# Changing a nanobody against a bacterial TIR domain-containing protein

The target is a TIR domain-containing protein from Betaproteobacteria: MAAKTNKVFVSFALRDIKLRDQLLEQLNKEQTGFSFVDMPVKQSWEPAWKEECRDKVTGCDGVIALITKNVVRADGQLWEIRCAYEGRMPVLLLHGDAEKLPSKLPDPVGDREIDSWTWPTISTFLNRL

The starting nanobody, numbered sequentially along its chain: QVQLQESGGGLVQPGGSLRLSCAASGSVSSIYDVGWYRQAPGKQREPVAISISGGSPWYAEPVKGRFTISRDNAQNKVYLQMNSLKPEDTAVYYCWLRQIDATDGSWGQGTQVTVSS

Predicted complex (target, then binder):
Amino acid sequence: MAAKTNKVFVSFALRDIKLRDQLLEQLNKEQTGFSFVDMPVKQSWEPAWKEECRDKVTGCDGVIALITKNVVRADGQLWEIRCAYEGRMPVLLLHGDAEKLPSKLPDPVGDREIDSWTWPTISTFLNRL
Amino acid sequence: QVQLQESGGGLVQPGGSLRLSCAASGSVSSIYDVGWYRQAPGKQREPVAISISGGSPWYAEPVKGRFTISRDNAQNKVYLQMNSLKPEDTAVYYCWLRQIDATDGSWGQGTQVTVSS
């Protein structure tokens, strides 16, 4: 049984960095007891980056991923999410904005449920970690 | 393949200004997103300013109001105007860009900025 780290990984596409800032501002106001980490430098084509990413993701207690249409071309974000599912980690997929998503998203997102970005949804997720 | 070359770094006193330039060459098509990152000694590389096509620029909190990203798509150049420089701004600054249809993007080799009295 892995020790609790009190870290949550935040996955986002670089084009959504303003949404990442909004999420972090919300999370920091709520005094959750978690540290929030990410990897804003994306190098999904490099095996060394992929291994560093996997270690960082699986070193957290869970993952929150902001999903917008930008996920479709965000190979770095997709790798982060894949690492989380392959590591059998708790994952919360959140709608990052109100724009309608494509009917089919790339693996590992696929047809997985994406929840509304609300504090109750986030709070419930964090309390279960 | 796109090649990026930064210039304009150097040694400057606190309160001074520098203008970084980044020239893109090679197989340059439509530049979509551009940015500047920095890496201070012993720290991870972090984003400083990002210009998303179709949106207003994003700036990291420590540089808001002091730094301005701009670009000249016709000349395939990206700029970072840095004003009111502080010793904490000392780092290697990297240009980054993503062309339309590219997934993540390309990096330059970096230019050193040192703010010291």

All structures and outcomes here come from computation, not experiment.

## Round 1: Tyr32 to Met, Thr103 to His

With Tyr32 to Met in CDR1 and Thr103 to His in CDR3, predicted recognition of the target is far poorer than in the starting design, our incumbent. Tyr32 originally rests against target Arg15, and Thr103 against target Asp75. The variant cannot be placed reliably, so neither change can be singled out.

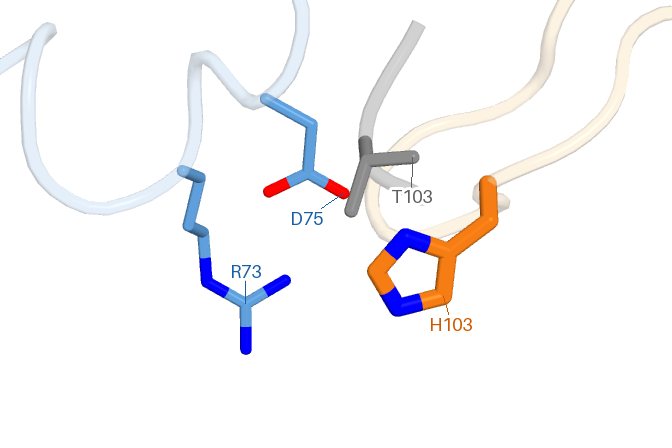
Thr103 to His near target Arg73 and Asp75, with the old side chain gray, the new one orange and target residues blue. These views use one predicted model apiece and draw its polar contacts as dashes; the text follows the consensus of the predictions, so the two can differ.

## Round 2: Ala102 to Glu

If Ala102 in CDR3 goes to Glu, the incumbent is expected to be outperformed, so we keep the change. Neither residue holds a contact with the target. Binder Arg98 replaces Tyr32 against target Arg15, but that hardly explains the gain.

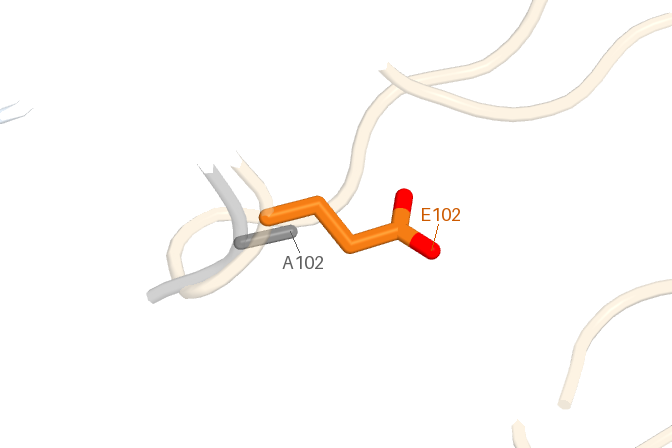
Ala102 to Glu, with no target residue close enough to draw.

## Round 3: Arg98 to Trp

The Arg98 to Trp variant, set against the incumbent, is a far weaker binder in the model. This CDR3 arginine lies against target Arg15 despite their like charges. Tryptophan keeps the contact and removes the repulsion, so the contacts leave the loss unexplained; perhaps the rigid indole fits poorly.

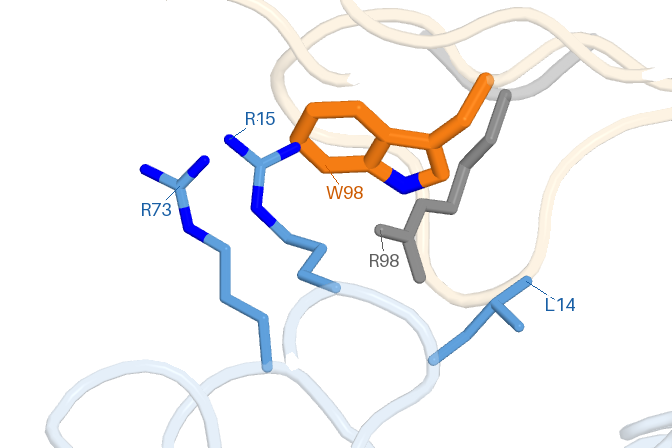
Arg98 to Trp with target Leu14, Arg15 and Arg73.

## Round 4: Ile100 to Met, Asp104 to Asn

Introduce Ile100 to Met and Asp104 to Asn in CDR3, and you get a decline in predicted binding. Asp104 lies along the target loop from Lys42 to Trp45, hydrogen bonding to the backbone and side chain of Ser44. Asn retains only the side-chain bond and the Trp45 contact. Met100 bonds through its backbone to target Arg73, which Ile only grazed, but apparently this does not compensate.

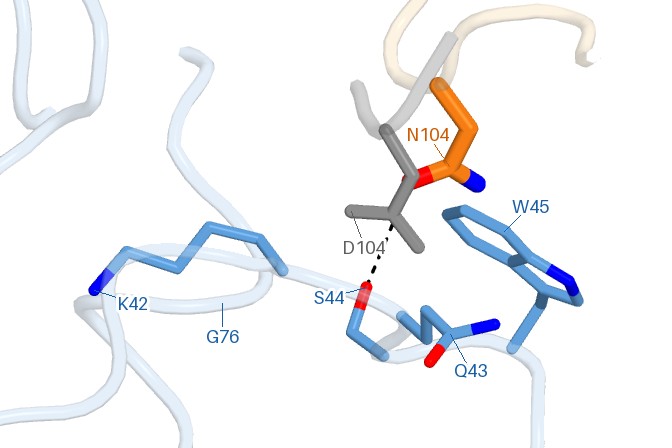
Asp104 to Asn beside target Lys42, Gln43, Ser44 and Trp45.

## Round 5: Ile52 to Tyr

When you put Ile52 to Tyr into CDR2, predicted affinity falls sharply. Ile touches target Arg15, while Tyr also reaches Leu14 and Ile17 and hydrogen bonds to the Leu14 backbone. The added contacts do not account for the fall, though burying a hydroxyl may cost more than its bond repays.

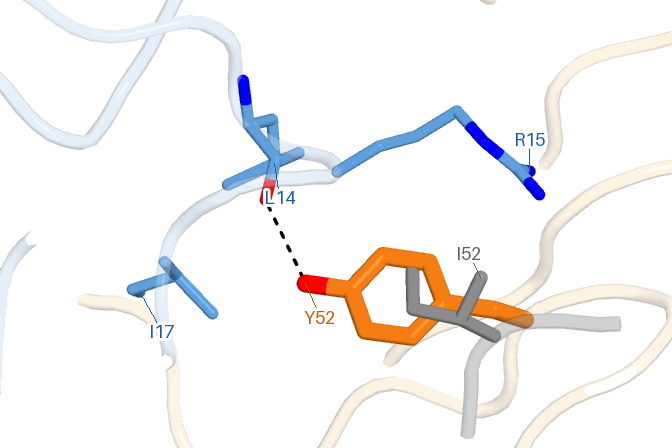
Ile52 to Tyr with target Leu14, Arg15 and Ile17.

## Round 6: Asp104 to Thr

In the Asp104 to Thr variant, modelled recognition is poorer than in the incumbent. Thr keeps none of the aspartate's contacts with the target loop around Ser44. Because this change comes alone, it suggests that a carboxylate suits the loop's hydrogen-bond donors better than a neutral, branched side chain does.

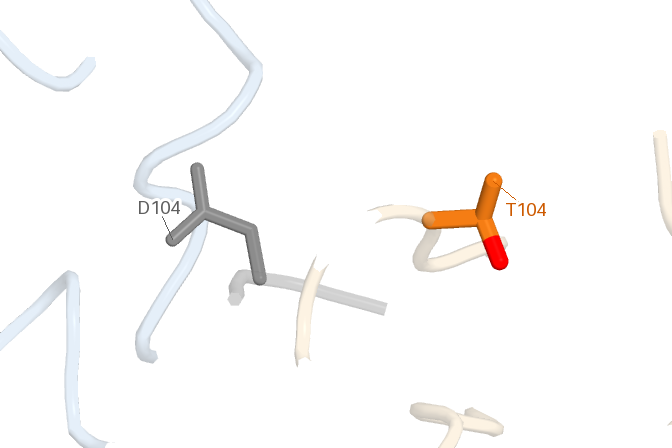
Asp104 to Thr, with the old binder laid onto the new pose and no target residue near enough to draw.

## Round 7: Arg98 to Tyr, Thr103 to Glu

If Arg98 to Tyr and Thr103 to Glu go ahead, the incumbent is predicted to remain the better binder. Position 98 trades target Arg15 for Trp45, and binder Asp104 loses a hydrogen bond to target Ser44. Glu103 still touches target Asp75, but now sets one carboxylate beside another, a plausible penalty.

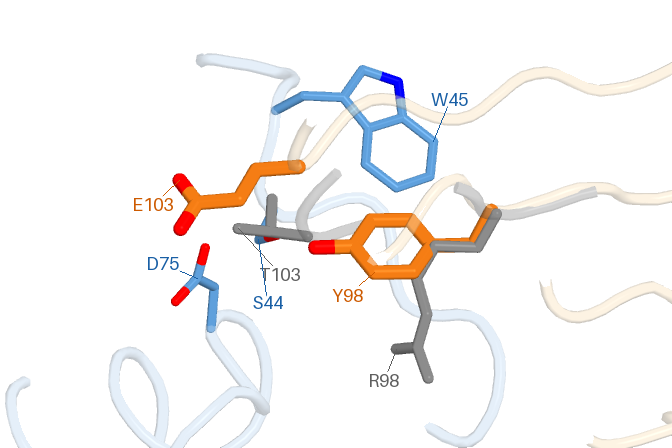
Thr103 to Glu and Arg98 to Tyr with target Ser44, Trp45 and Asp75, the old binder laid onto the new pose.

## Round 8: Ser56 to Asp, Trp96 to Ile

The variant with Ser56 to Asp in CDR2 and Trp96 to Ile in CDR3 is computed to bind more weakly than the incumbent. Ser56 hydrogen bonds to target Lys18 through both backbone and side chain, whereas Asp scarcely reaches it, despite the complementary charge. Position 96 leaves target Leu14 for Trp45. Either loss could be responsible.

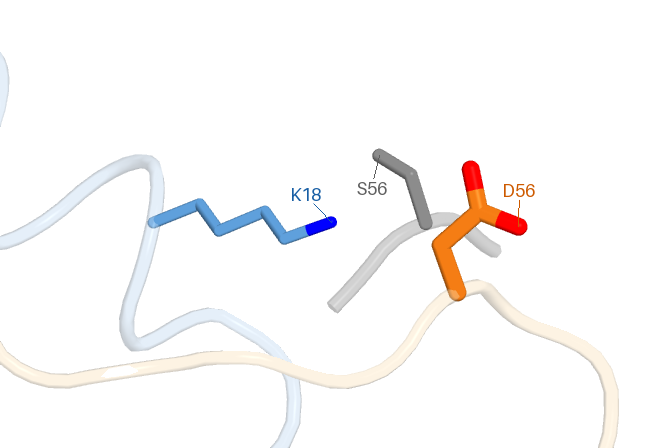
Ser56 to Asp beside target Lys18.

## Round 9: Arg98 to Tyr, Ile100 to Leu

Introduce Arg98 to Tyr with Ile100 to Leu, and you get essentially no shift in predicted binding. Tyr98 leaves target Arg15 for Leu14, Lys42 and Trp45, bonding to the Lys42 backbone, while Leu100 gives up a marginal contact with target Arg73. Binder Tyr37 and Glu102 gain bonds to the target backbone, but Asp104 loses one to target Ser44. Gains and losses may cancel, and the incumbent stays.

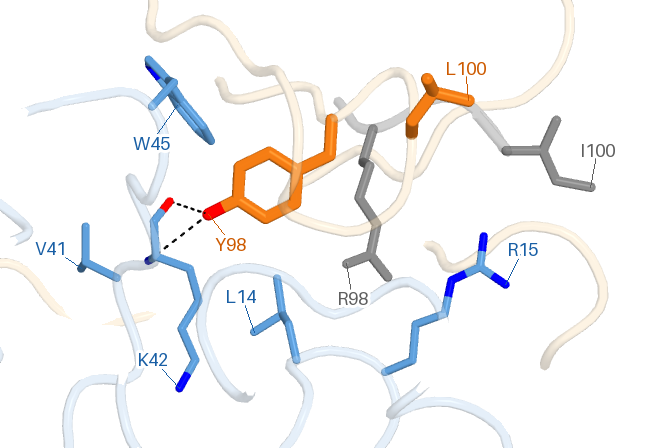
Arg98 to Tyr and Ile100 to Leu with target Leu14, Arg15, Lys42 and Trp45.

## Round 10: Val28 to Ile

When you put Val28 to Ile into CDR1, computed affinity roughly holds. Neither side chain engages the target, so an extra methylene probably matters little. Framework Gln44 picks up a hydrogen bond to target Lys56 without evident benefit, and Val28 stays.

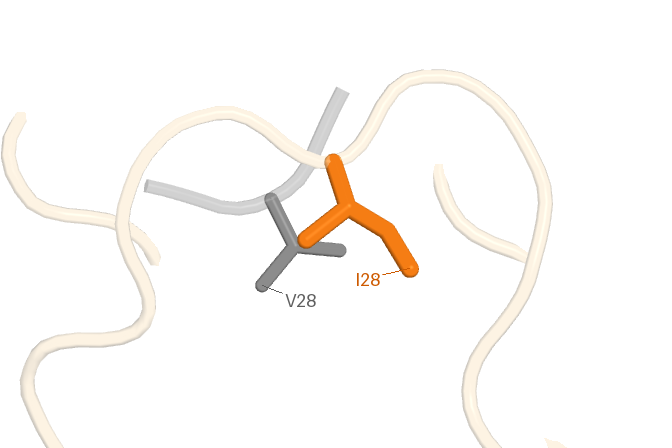
Val28 to Ile, with no target residue within drawing range.

## Round 11: Ser56 to Arg, Trp58 to Tyr

With Ser56 to Arg and Trp58 to Tyr in CDR2, predicted recognition is poorer than in the incumbent. Like Trp, Tyr58 lies on Ile17, Lys18 and Asp21 of a target helix and hydrogen bonds to Asp21. Arg56 loses the serine's bonds to target Lys18, making it the likelier cause, although the smaller ring may contribute.

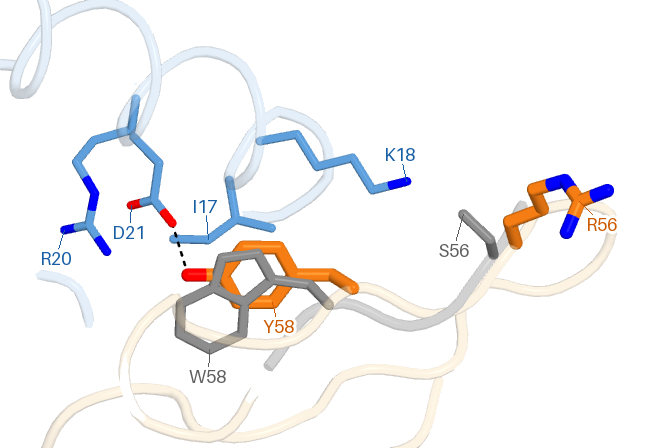
Trp58 to Tyr and Ser56 to Arg with target Ile17, Lys18, Arg20 and Asp21.

## Round 12: Asp101 to Glu, Asp104 to Ser

If Asp101 to Glu and Asp104 to Ser go into CDR3, the incumbent is expected to bind better than the variant. Glu101 loses only a glancing contact with target Arg73. Ser104 keeps just Trp45 of the target loop, without the bonds to Ser44, which again points to the value of Asp104.

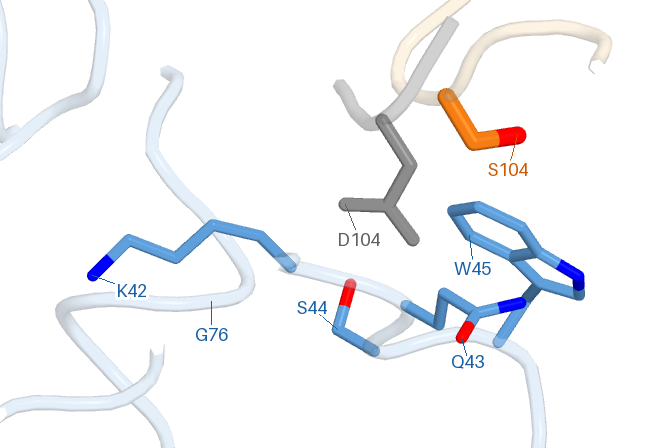
Asp104 to Ser beside target Lys42, Gln43, Ser44 and Trp45.

## Round 13: Trp58 to Lys

The Trp58 to Lys variant, set against the incumbent, is predicted to be a much weaker binder. No dependable binding geometry emerges. Lysine could in principle pair with target Asp21, but it presumably cannot replace a broad ring lying across Ile17 and Lys18 of that helix.

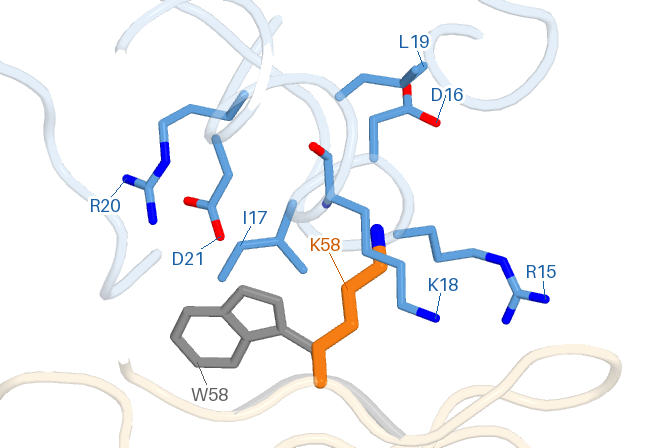
Trp58 to Lys, laid onto the earlier design's pose, with target residues Arg15 through Asp21.

## Round 14: Ile52 to Phe, Thr103 to Ile

Introduce Ile52 to Phe and Thr103 to Ile, and you get a large improvement in predicted binding; both join the incumbent. Phe52 extends the contact from target Arg15 to Leu14 and Ile17, while Ile103 touches target Asp75 as Thr did. A nonpolar ring on that largely hydrophobic patch is an attractive explanation, and would implicate the hydroxyl in round 5. Still, neither change is tested alone.

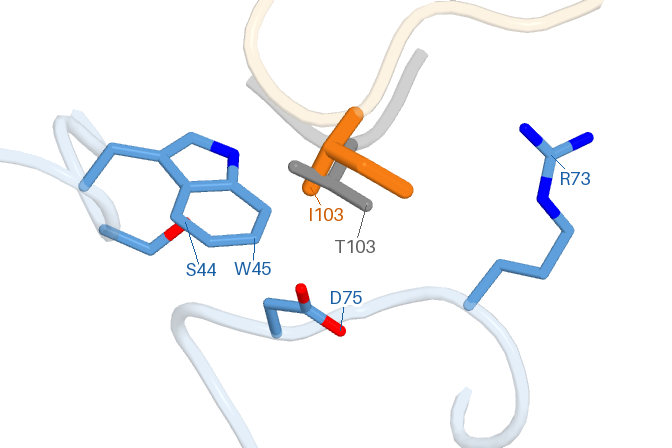
Thr103 to Ile with target Ser44, Trp45, Arg73 and Asp75.

## Round 15: Ile31 to Lys, Ile103 to Ser

When you put Ile31 to Lys into CDR1 and Ile103 to Ser into CDR3, predicted affinity rises, and both are carried forward. Position 31 has no stable target contact before or after. Ser103 stays against target Asp75 and adds hydrogen bonds to the backbone of Arg73 and Asp75, which the Ile side chain cannot make. Those bonds may explain the gain, though Lys31 could act indirectly. Elsewhere, binder Gln44 bonds to target Glu52, while Tyr32 and Ser53 loosen from target Arg15.

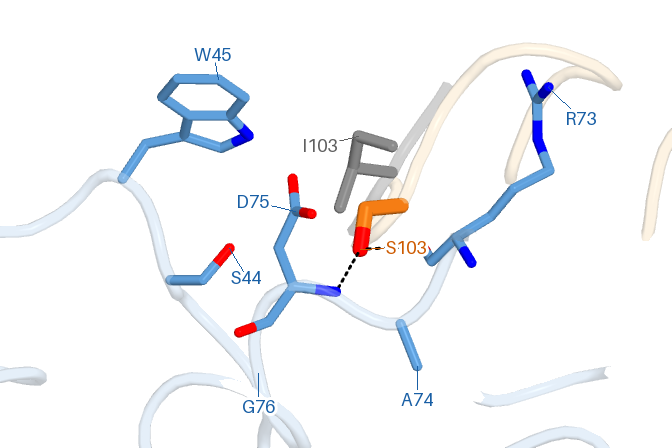
Ile103 to Ser with target Ser44, Trp45 and Arg73 through Gly76.

## Round 16: Ser53 to Asp, Ser103 to Asn

With Ser53 to Asp in CDR2 and Ser103 to Asn, modelled recognition is about equal to that of the incumbent, which stays. Asp53 bonds through its backbone to target Arg15, which Ser only brushed. Asn103 preserves the bonds to the target backbone and adds another to Asp75. The extra bonds bring no clear benefit, perhaps because they merely replace bonds to water.

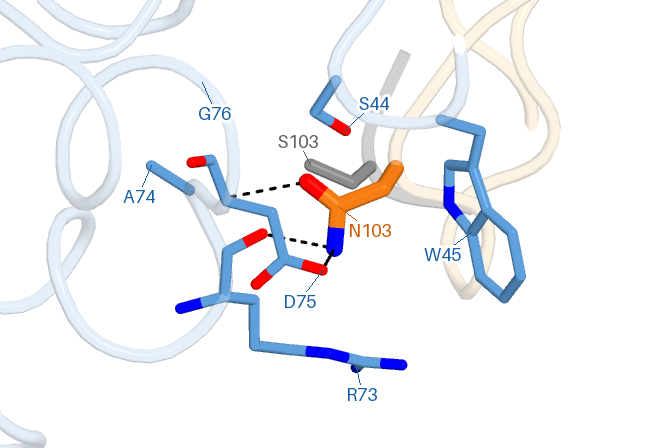
Ser103 to Asn with target Ser44, Trp45 and Arg73 through Gly76.

## The resulting design

The best design is the incumbent from round 15: QVQLQESGGGLVQPGGSLRLSCAASGSVSSKYDVGWYRQAPGKQREPVAISFSGGSPWYAEPVKGRFTISRDNAQNKVYLQMNSLKPEDTAVYYCWLRQIDESDGSWGQGTQVTVSS

It carries Ile31 to Lys, Ile52 to Phe, Ala102 to Glu and Thr103 to Ser. It is predicted to bind far better than the starting nanobody, with a confidently modelled interface.

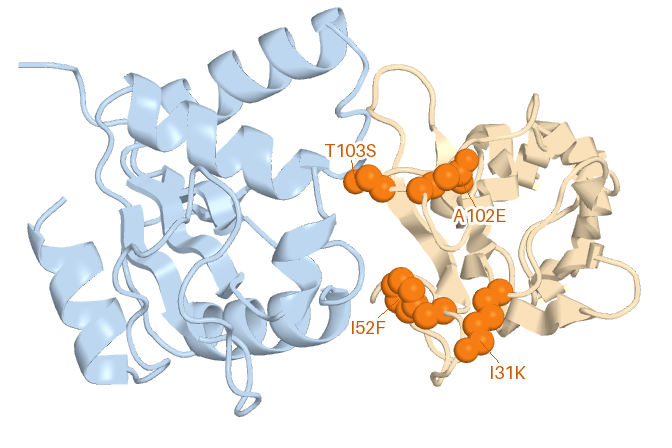
The whole final complex, with the target pale blue, the binder pale orange and side chains that differ from the start as orange spheres.

## What this target wants

Along target Leu14 to Asp21, the predictions favor hydrophobic surface edged with polar contacts. Binder Ile50, Phe52, Trp58 and Trp96 supply the surface, while Asp33 forms a salt bridge with target Arg15 and the small Ser56 hydrogen bonds to target Lys18. Framework Tyr37, Arg45, Pro47 and Trp107 cover target Pro40 and Val41, though these binder positions are never varied.

In CDR3, they favor Asp104 against the target's Ser44 loop, and a compact, neutral hydrogen-bonding residue at 103, Ser or Asn, facing the backbone of target Arg73 and Asp75. Glu102 helps without a lasting contact of its own.

They disfavor Tyr at binder position 52, Lys at 58, Trp at 98 and Thr at 104. Paired changes also cast doubt on Asn or Ser at 104, charged residues at 56, and an acid at 103 beside target Asp75.